# Study questions on a minibinder for a Vandammella animalimorsus carboxypeptidase regulatory-like domain

Target, carboxypeptidase regulatory-like domain-containing protein from Vandammella animalimorsus: MTITIRAARIGHLRMRHGRILTGQISATVRERDPASGAVQPRVARVDATDPVSGRIVGWAWSDARTGAYRITGLQAGYAYSLMARHPAGAFAPAAADQVIAQEARS

Starting minibinder, the first template: DEAVMARALADLRRRLRERGLPRRYFGRAAFYARLFILTYRVDGRPDLLSPNVRRRFESFPPAFQDAVLEVAERAQ

Predicted structure:
Amino acid sequence: MTITIRAARIGHLRMRHGRILTGQISATVRERDPASGAVQPRVARVDATDPVSGRIVGWAWSDARTGAYRITGLQAGYAYSLMARHPAGAFAPAAADQVIAQEARS
Amino acid sequence: DEAVMARALADLRRRLRERGLPRRYFGRAAFYARLFILTYRVDGRPDLLSPNVRRRFESFPPAFQDAVLEVAERAQ
Repeated sequence: MTITIRAARIGHLRMRHGRILTGQISATVRERDPASGAVQPRVARVDATDPVSGRIVGWAWSDARTGAYRITGLQAGYAYSLMARHPAGAFAPAAADQVIAQEARS
Repeated sequence: DEAVMARALADLRRRLRERGLPRRYFGRAAFYARLFILTYRVDGRPDLLSPNVRRRFESFPPAFQDAVLEVAERAQ
């Protein structure tokens, strides 16, 4: 069973500097069934890790119907490492590295 | 599991220092160590990494890669 995470750009990166935590990452969690080849959205917890400290600084659950997730409270323009895990832990985690948080629309 | 991860990350910090790698590598190394520890616990192959993630990990110095893999193996 293969799980993939895709980072999506929400829009252009805004030129806002400093430590204001108005950034977010939105994308989907999808799972491919190796037996059938079917791709479906899945419920997973997606953690955003700060690549400097190694700490999880944000997280979100994906939606069961769409697989969509949105991690807020991030620093726009900053690159995070993402890891999606199944609630039961039955499958290997999926990862996406150096995902840049986008400025959230006001 | 939290205690195991905490010990693994402390071990990772030590191994990076012993190999002369800068402190700025720790966060990235911790991410990959977590990924490999969790992947190994699933009865599957580490090749579940996406091509982008694998390429990124392989772009780090060999000492970085060795430290991460050694920590992940010892956490088993």

Every structure and every effect on binding described here is computed, by scoring interfaces that a model generated; none is measured.

## Helix 2, from its first turns to its far end

Q: Step 1 makes the substitutions Phe26His + Gly27Arg, neighbors near the start of the binder's helix 2. How does the result compare with the template?

A: It is a far poorer predicted binder, and the template stays as it is. In the template, Phe26 makes only light contact with the target's Ser53, and Gly27 lightly touches target residues Pro51 to Gly54. The variant's modelled complex is too uncertain to read new contacts from. A likely factor is size: arginine is far bulkier than glycine, and Gly27 sits close against a target loop.

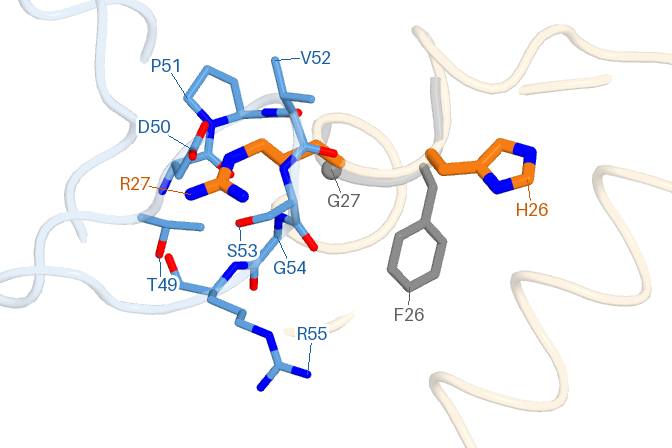
Phe26His + Gly27Arg laid onto the earlier design's pose, near target residues Pro51, Val52, Ser53 and Gly54 (old side chains gray, new ones orange, target residues blue). Only one of the repeated predictions is pictured each time, with dashes for its possible hydrogen bonds; the description keeps to bonds found in a majority of the models.

Q: Step 2 tries Arg34Tyr + Val42Ile, in the middle and toward the end of helix 2. Better or worse than the template?

A: The pair is predicted to be strongly deleterious and is dropped. The template's Arg34 only grazes the target's Met83, while Val42 rests on the target's Phe91 and Ala92. Isoleucine is as nonpolar as valine and only slightly larger, so nothing in these contacts accounts for so large a drop, and the variant's own interface is not predicted clearly enough to help.

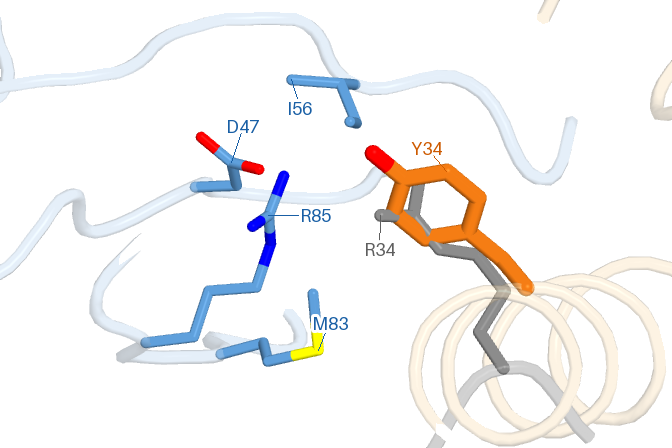
Arg34Tyr, with the target's Met83 and Arg85 among the residues drawn.

Q: Step 3 combines Arg28His + Phe31Tyr + Val42Ala on helix 2 with Val53Ile on helix 3. What happens to predicted binding?

A: It falls far below the template, which is kept. Four contact residues change at once. Arg28 forms a salt bridge with the target's Asp97 and lies against Pro51, also bonding to it backbone to backbone. Phe31 covers the target's Ser81, Leu82, Met83 and Ala95, Val42 meets Phe91 and Ala92, and Val53 meets Ala95. One plausible reason is that histidine carries a weaker positive charge than arginine for pairing with Asp97, but the set cannot show which change matters most.

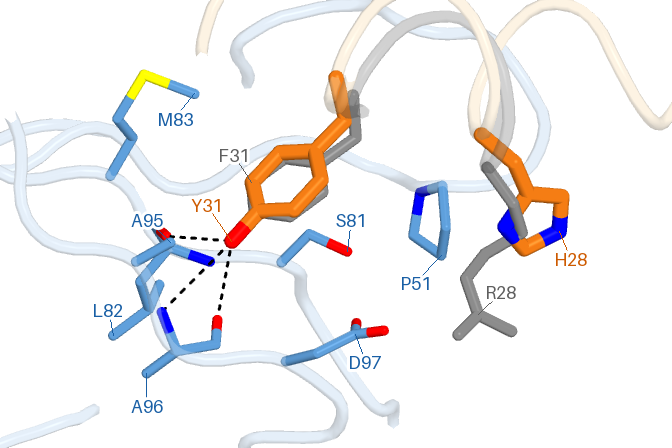
Arg28His and Phe31Tyr, near the target's Pro51, Leu82, Met83, Ala95 and Asp97.

Q: Step 4 makes Tyr32Lys + Leu38Gln, both on helix 2. Does the template hold its place?

A: Yes; the double variant is a far poorer predicted binder. In the template, Tyr32 hydrogen-bonds to the target's Asp97 and Leu38 lies on the target's Pro93. Lysine could in principle pair with the acidic Asp97, yet no dependable pose supports that. Glutamine may suit Pro93 less well than leucine because it is polar, though the two substitutions are not separated.

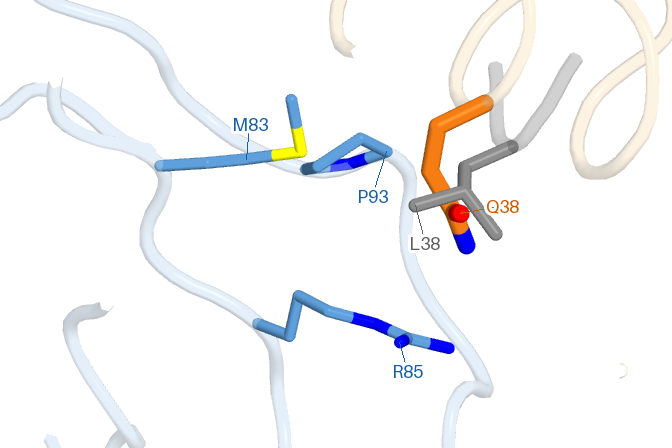
Leu38Gln laid onto the earlier design's pose, near the target's Met83, Arg85 and Pro93.

Q: Step 5 pairs Arg24Trp with Phe31Tyr, again on helix 2. What is the predicted effect?

A: Strongly deleterious, so neither substitution is carried forward. Arg24 has no lasting contact with the target, whereas Phe31 spreads over Ser81, Leu82, Met83 and Ala95. Tyrosine keeps the aromatic ring but adds a polar hydroxyl, which may fit poorly among these largely nonpolar neighbors. A share of the loss could still come from the new tryptophan.

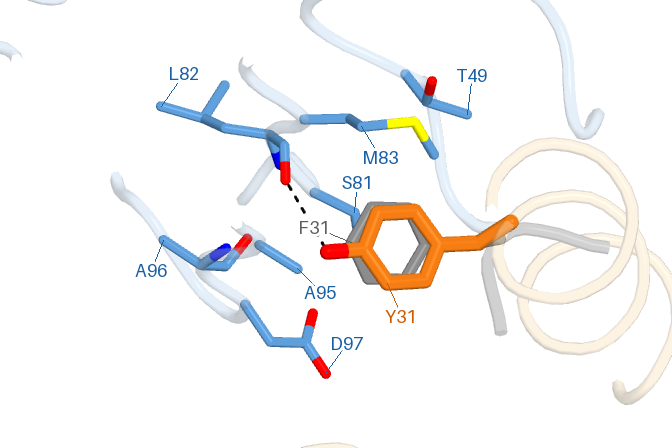
Phe31Tyr, near the target's Ser81, Leu82, Met83 and Ala95.

Q: Step 6 places valine at two helix 2 positions, Arg34Val + Thr39Val. Is this an improvement?

A: No, the variant is predicted to bind far less well, and the template is unchanged. Both original residues sit at the margin of the interface: Arg34 brushes the target's Met83, and Thr39 brushes Ala92 and Pro93. Such slight contacts do not explain the size of the loss, and the variant's complex is too poorly defined to suggest a cause.

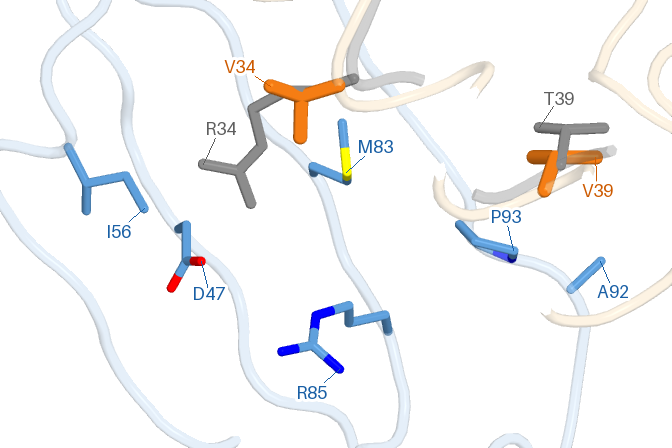
Arg34Val and Thr39Val, near the target's Met83, Arg85, Ala92 and Pro93.

## Helices 2 and 3 side by side

Q: Step 7 joins Arg28Glu + Leu38Ile + Val42Ile on helix 2 to Arg56Lys on helix 3. How does it fare?

A: It is a far poorer predicted binder than the template, which remains the starting design. The most drastic change in chemistry is at position 28, where a positive side chain that pairs with the target's Asp97 becomes a negative one. Glutamate would be expected to repel that aspartate. The other three substitutions are milder, at residues that touch the target's Pro93 (Leu38), Phe91 and Ala92 (Val42), and Gln98 (Arg56), but they are not cleared of blame.

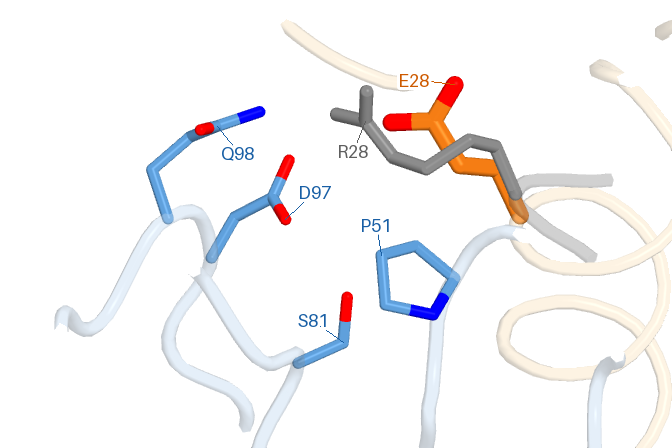
Arg28Glu, near the target's Pro51, Ser81, Asp97 and Gln98.

Q: Step 8 tests Phe31Tyr + Arg34Lys on helix 2, Leu48Ser in the loop that follows, and Val53Ile on helix 3. Where does it land?

A: Far below the template in predicted binding, so all four are discarded. Phe31 and Val53 both touch the target's Ala95, and Phe31 also covers Ser81, Leu82 and Met83. Arg34 makes only a faint contact with Met83, and Leu48 has no stable one. The added hydroxyl at position 31 is again a possible cause, but this combination does not isolate it.

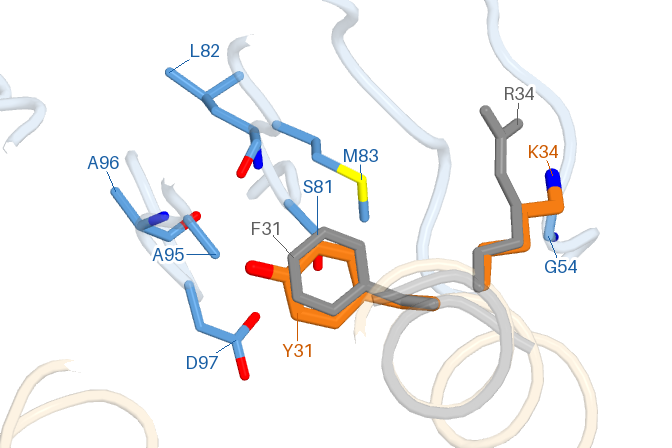
Phe31Tyr and Arg34Lys laid onto the earlier design's pose, near the target's Ser81, Leu82, Met83 and Ala95.

Q: Step 9 makes Tyr32His + Leu48Val + Val53Ile + Arg56Phe, spanning helix 2, the loop and helix 3. Better or worse?

A: Worse, by a plain rather than a large margin, and the template stands. This time the contacts can be read. His32 loses the hydrogen bond that Tyr32 makes to the target's Asp97. Ile53 still rests on Ala95, Phe56 shifts from Gln98 to Asp97, and position 48 touches nothing before or after. Arg28 gains a hydrogen bond to the target's Ser81. The lost bond to Asp97 probably contributes, and the uncharged Phe56 offers that acidic residue no charge pairing.

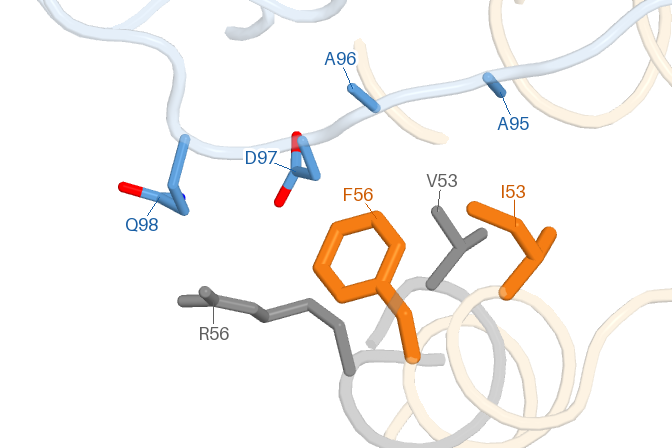
Val53Ile and Arg56Phe, near the target's Ala95, Asp97 and Gln98.

## Helix 2 beside Arg85 and Pro93

Q: Step 10 combines Gly27Pro + Leu38Glu + Val42Ile on helix 2 with Leu69Asn on helix 4. What does this do to the template?

A: It replaces it: the variant is a better predicted binder, and all four substitutions are carried forward. Glu38 keeps the contact with the target's Pro93 and adds a salt bridge to Arg85. Pro27 settles against Val52 and Ser53, Ile42 reaches Gly89 as well as Phe91 and Ala92, and Thr39 now rests on Ala92. Arg28 loses its backbone bond to Pro51, and Asn69 touches nothing. The new pairing of opposite charges at Arg85 is a reasonable explanation, though the gain belongs to the set.

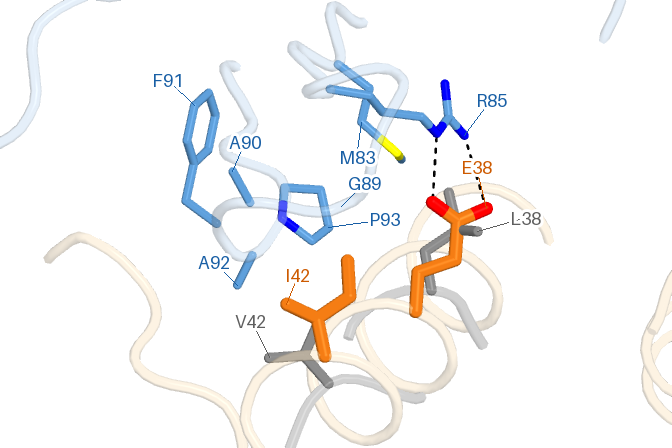
Leu38Glu and Val42Ile, near the target's Arg85, Gly89, Phe91, Ala92 and Pro93.

Q: Step 11 starts from that new template and makes Leu35Ile + Glu38Pro + Thr39Ser on helix 2, plus Val53Leu on helix 3. What is predicted?

A: A severe loss, so the template of step 10 stays. Proline has no charge and cannot keep the salt bridge that Glu38 makes with the target's Arg85. The other three positions also touch the target: Leu35 meets Met83, Pro93 and Ala95, Thr39 meets Ala92, and Val53 meets Ala95. Without a trustworthy pose, their shares cannot be told apart.

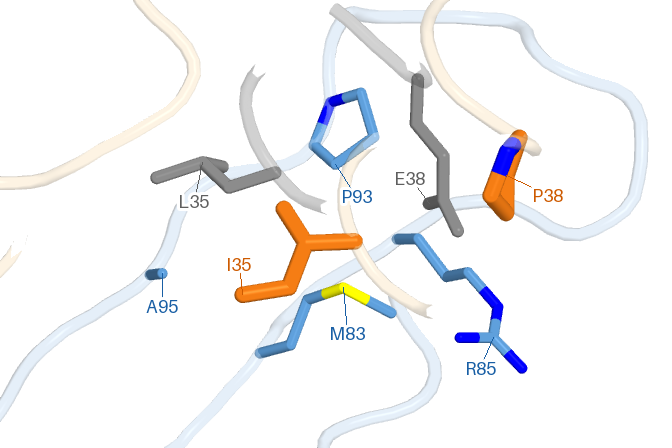
Leu35Ile and Glu38Pro, near the target's Met83, Arg85, Pro93 and Ala95.

## Helix 1 and the loop after helix 2

Q: Step 12 swaps two nonpolar residues for acidic ones, Val4Glu on helix 1 + Leu48Glu in the loop. Does predicted binding change?

A: It improves, and both substitutions join the template. Yet neither position has a steady target contact before or after. The one noted difference is that the binder's Arg34 now lies near the target's Arg85, and two positive charges should, if anything, repel. The contacts therefore leave the gain unexplained.

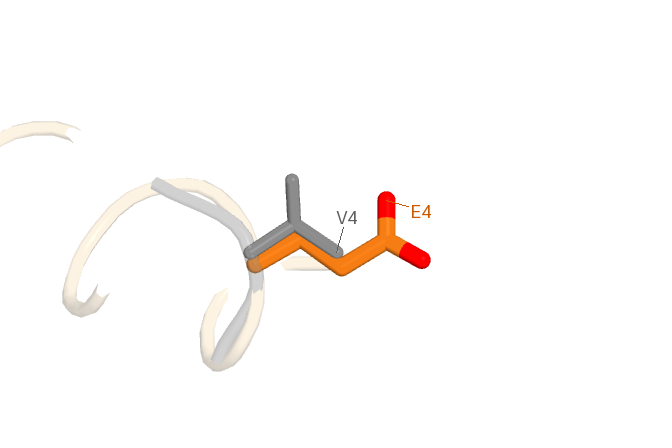
Val4Glu, with no target residue close enough to be drawn.

## The two ends of helix 2

Q: Step 13 makes Pro27Ser + Tyr32Pro on helix 2. How does it compare with the updated template?

A: It is a far poorer predicted binder and is set aside. The template's Pro27 lies on the target's Val52 and Ser53, and its Tyr32 hydrogen-bonds to Asp97. Proline at position 32 has neither the hydroxyl nor the aromatic ring of tyrosine, which may be part of the problem. Pro27Ser could also contribute.

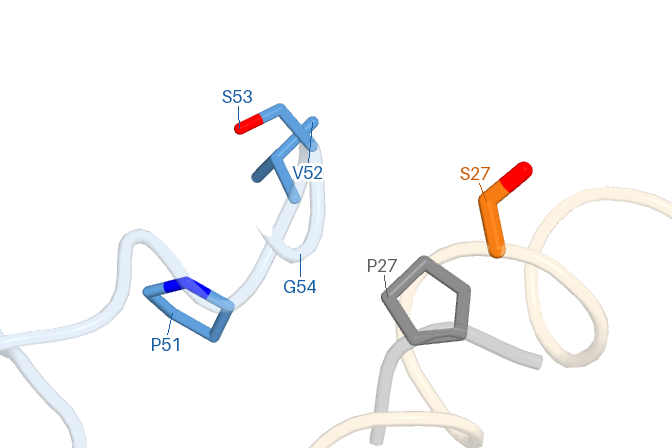
Pro27Ser laid onto the earlier design's pose, near the target's Pro51, Val52, Ser53 and Gly54.

Q: Step 14 introduces two arginines, Asp43Arg at the end of helix 2 + Ser59Arg on helix 3. Beneficial, neutral or deleterious?

A: Predicted to be beneficial, so both are kept and the template changes again. Asp43 merely grazes the target's Ala92, while Arg43 rests firmly on it, perhaps because its side chain is longer. Arg59 makes no steady contact. Tyr32, itself unchanged, now lies against Asp97 in addition to its hydrogen bond. Since the two arginines arrive together, the credit stays shared.

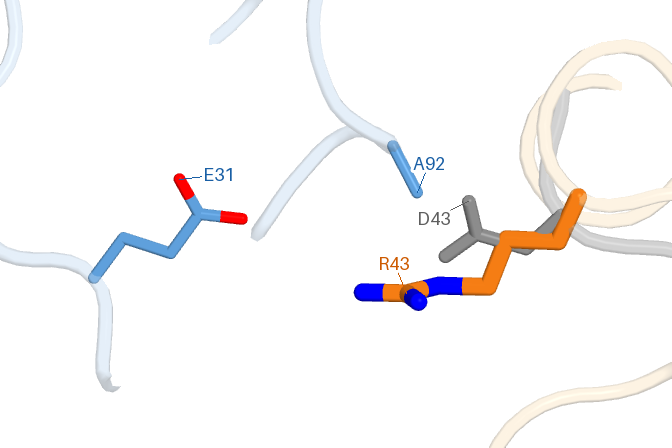
Asp43Arg, near the target's Glu31 and Ala92.

Q: Step 15 substitutes Glu38Trp + Arg43Val on helix 2. Does the larger aromatic residue help?

A: Not in this pair, which is a poorer predicted binder, so the template holds. Trp38 touches more of the target, meeting Met83, Arg85 and Pro93, but it gives up the salt bridge with Arg85. Val43 is shorter than arginine and only skims Ala92, and Thr39 loses its contact there too. The closeness of Arg34 to Arg85 also disappears, without rescuing the result. Lost charge pairing is a likely factor.

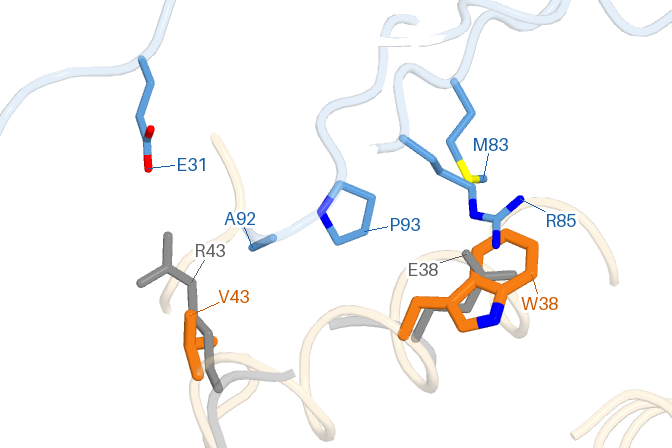
Glu38Trp and Arg43Val, near the target's Met83, Arg85, Ala92 and Pro93.

Q: Step 16 makes Pro27Tyr + Arg28Met + Tyr32Lys on helix 2, with Arg56Ser on helix 3. What is the outcome?

A: Predicted binding drops far below the template, and none of the four is kept. Arg28, Tyr32 and Arg56 all touch the target's Asp97 in the template, and Pro27 lies on Val52 and Ser53. Methionine is uncharged, so it cannot replace Arg28's salt bridge with Asp97. That is a probable contributor among several.

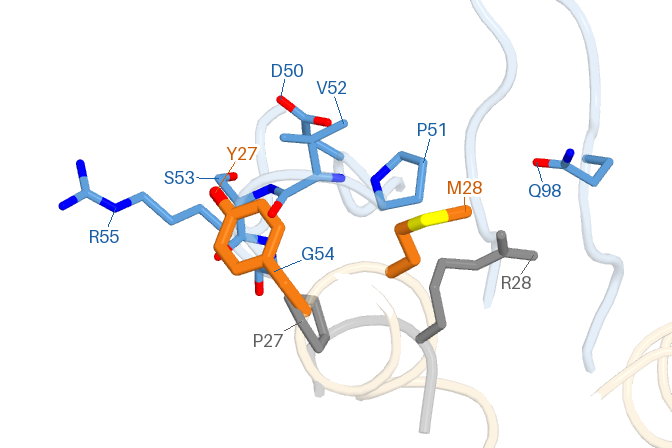
Pro27Tyr and Arg28Met laid onto the earlier design's pose, near the target's Pro51, Val52, Ser53 and Gln98.

## The whole interface

The template from step 14 is the overall best, a far better predicted binder than the starting design. It carries Val4Glu, Gly27Pro, Leu38Glu, Val42Ile, Asp43Arg, Leu48Glu, Ser59Arg and Leu69Asn.

Final design: DEAEMARALADLRRRLRERGLPRRYFPRAAFYARLFIETYRIRGRPDELSPNVRRRFERFPPAFQDAVNEVAERAQ

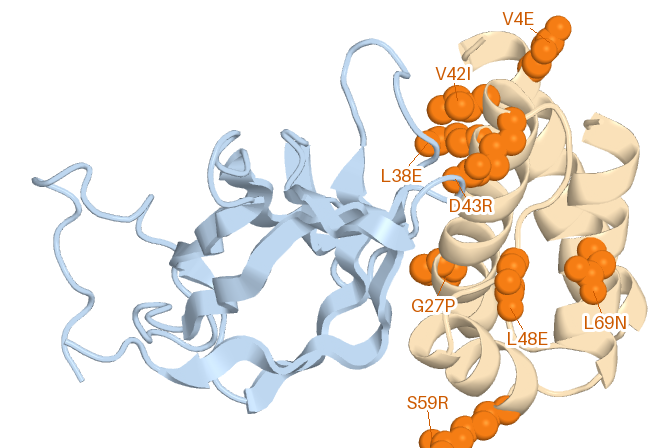
The whole final complex, with the target pale blue, the binder pale orange, and the side chains that differ from the start shown as orange spheres.

Q: What does this target want from a binder?

A: The predictions favor a helix 2 that carries most of the interface, supported by helix 3. Near the target's Asp97, they favor arginine at position 28 and tyrosine at 32; every set that replaces either one scores worse. Arg56 touches Asp97 and Gln98, and its replacements also appear only in losing sets. Asn52, never varied, hydrogen-bonds to the backbone of Asp97.

Against the nonpolar patch around Leu82, Met83, Pro93 and Ala95, the predictions favor phenylalanine at 31, leucine at 35 and valine at 53. Tyrosine at 31 fails in three different combinations, though never alone. Beside Arg85, glutamate at 38 is the only replacement for leucine found in a winning set; glutamine, isoleucine, proline and tryptophan all sit in losing ones.

Proline at 27 suits the loop at Val52 and Ser53, where arginine, serine and tyrosine all appear in losing sets. Toward Ala92, threonine at 39 and arginine at 43 look favorable. Isoleucine at 42 occurs in both losing and winning sets, so it depends on its companions or matters little.

What to avoid, then, is removing or reversing the positive charge facing Asp97, giving up the negative charge beside Arg85, or adding polarity at position 31. These lessons remain tentative, because every step changes at least two residues, and the gain from Val4Glu + Leu48Glu shows that contacts do not account for everything.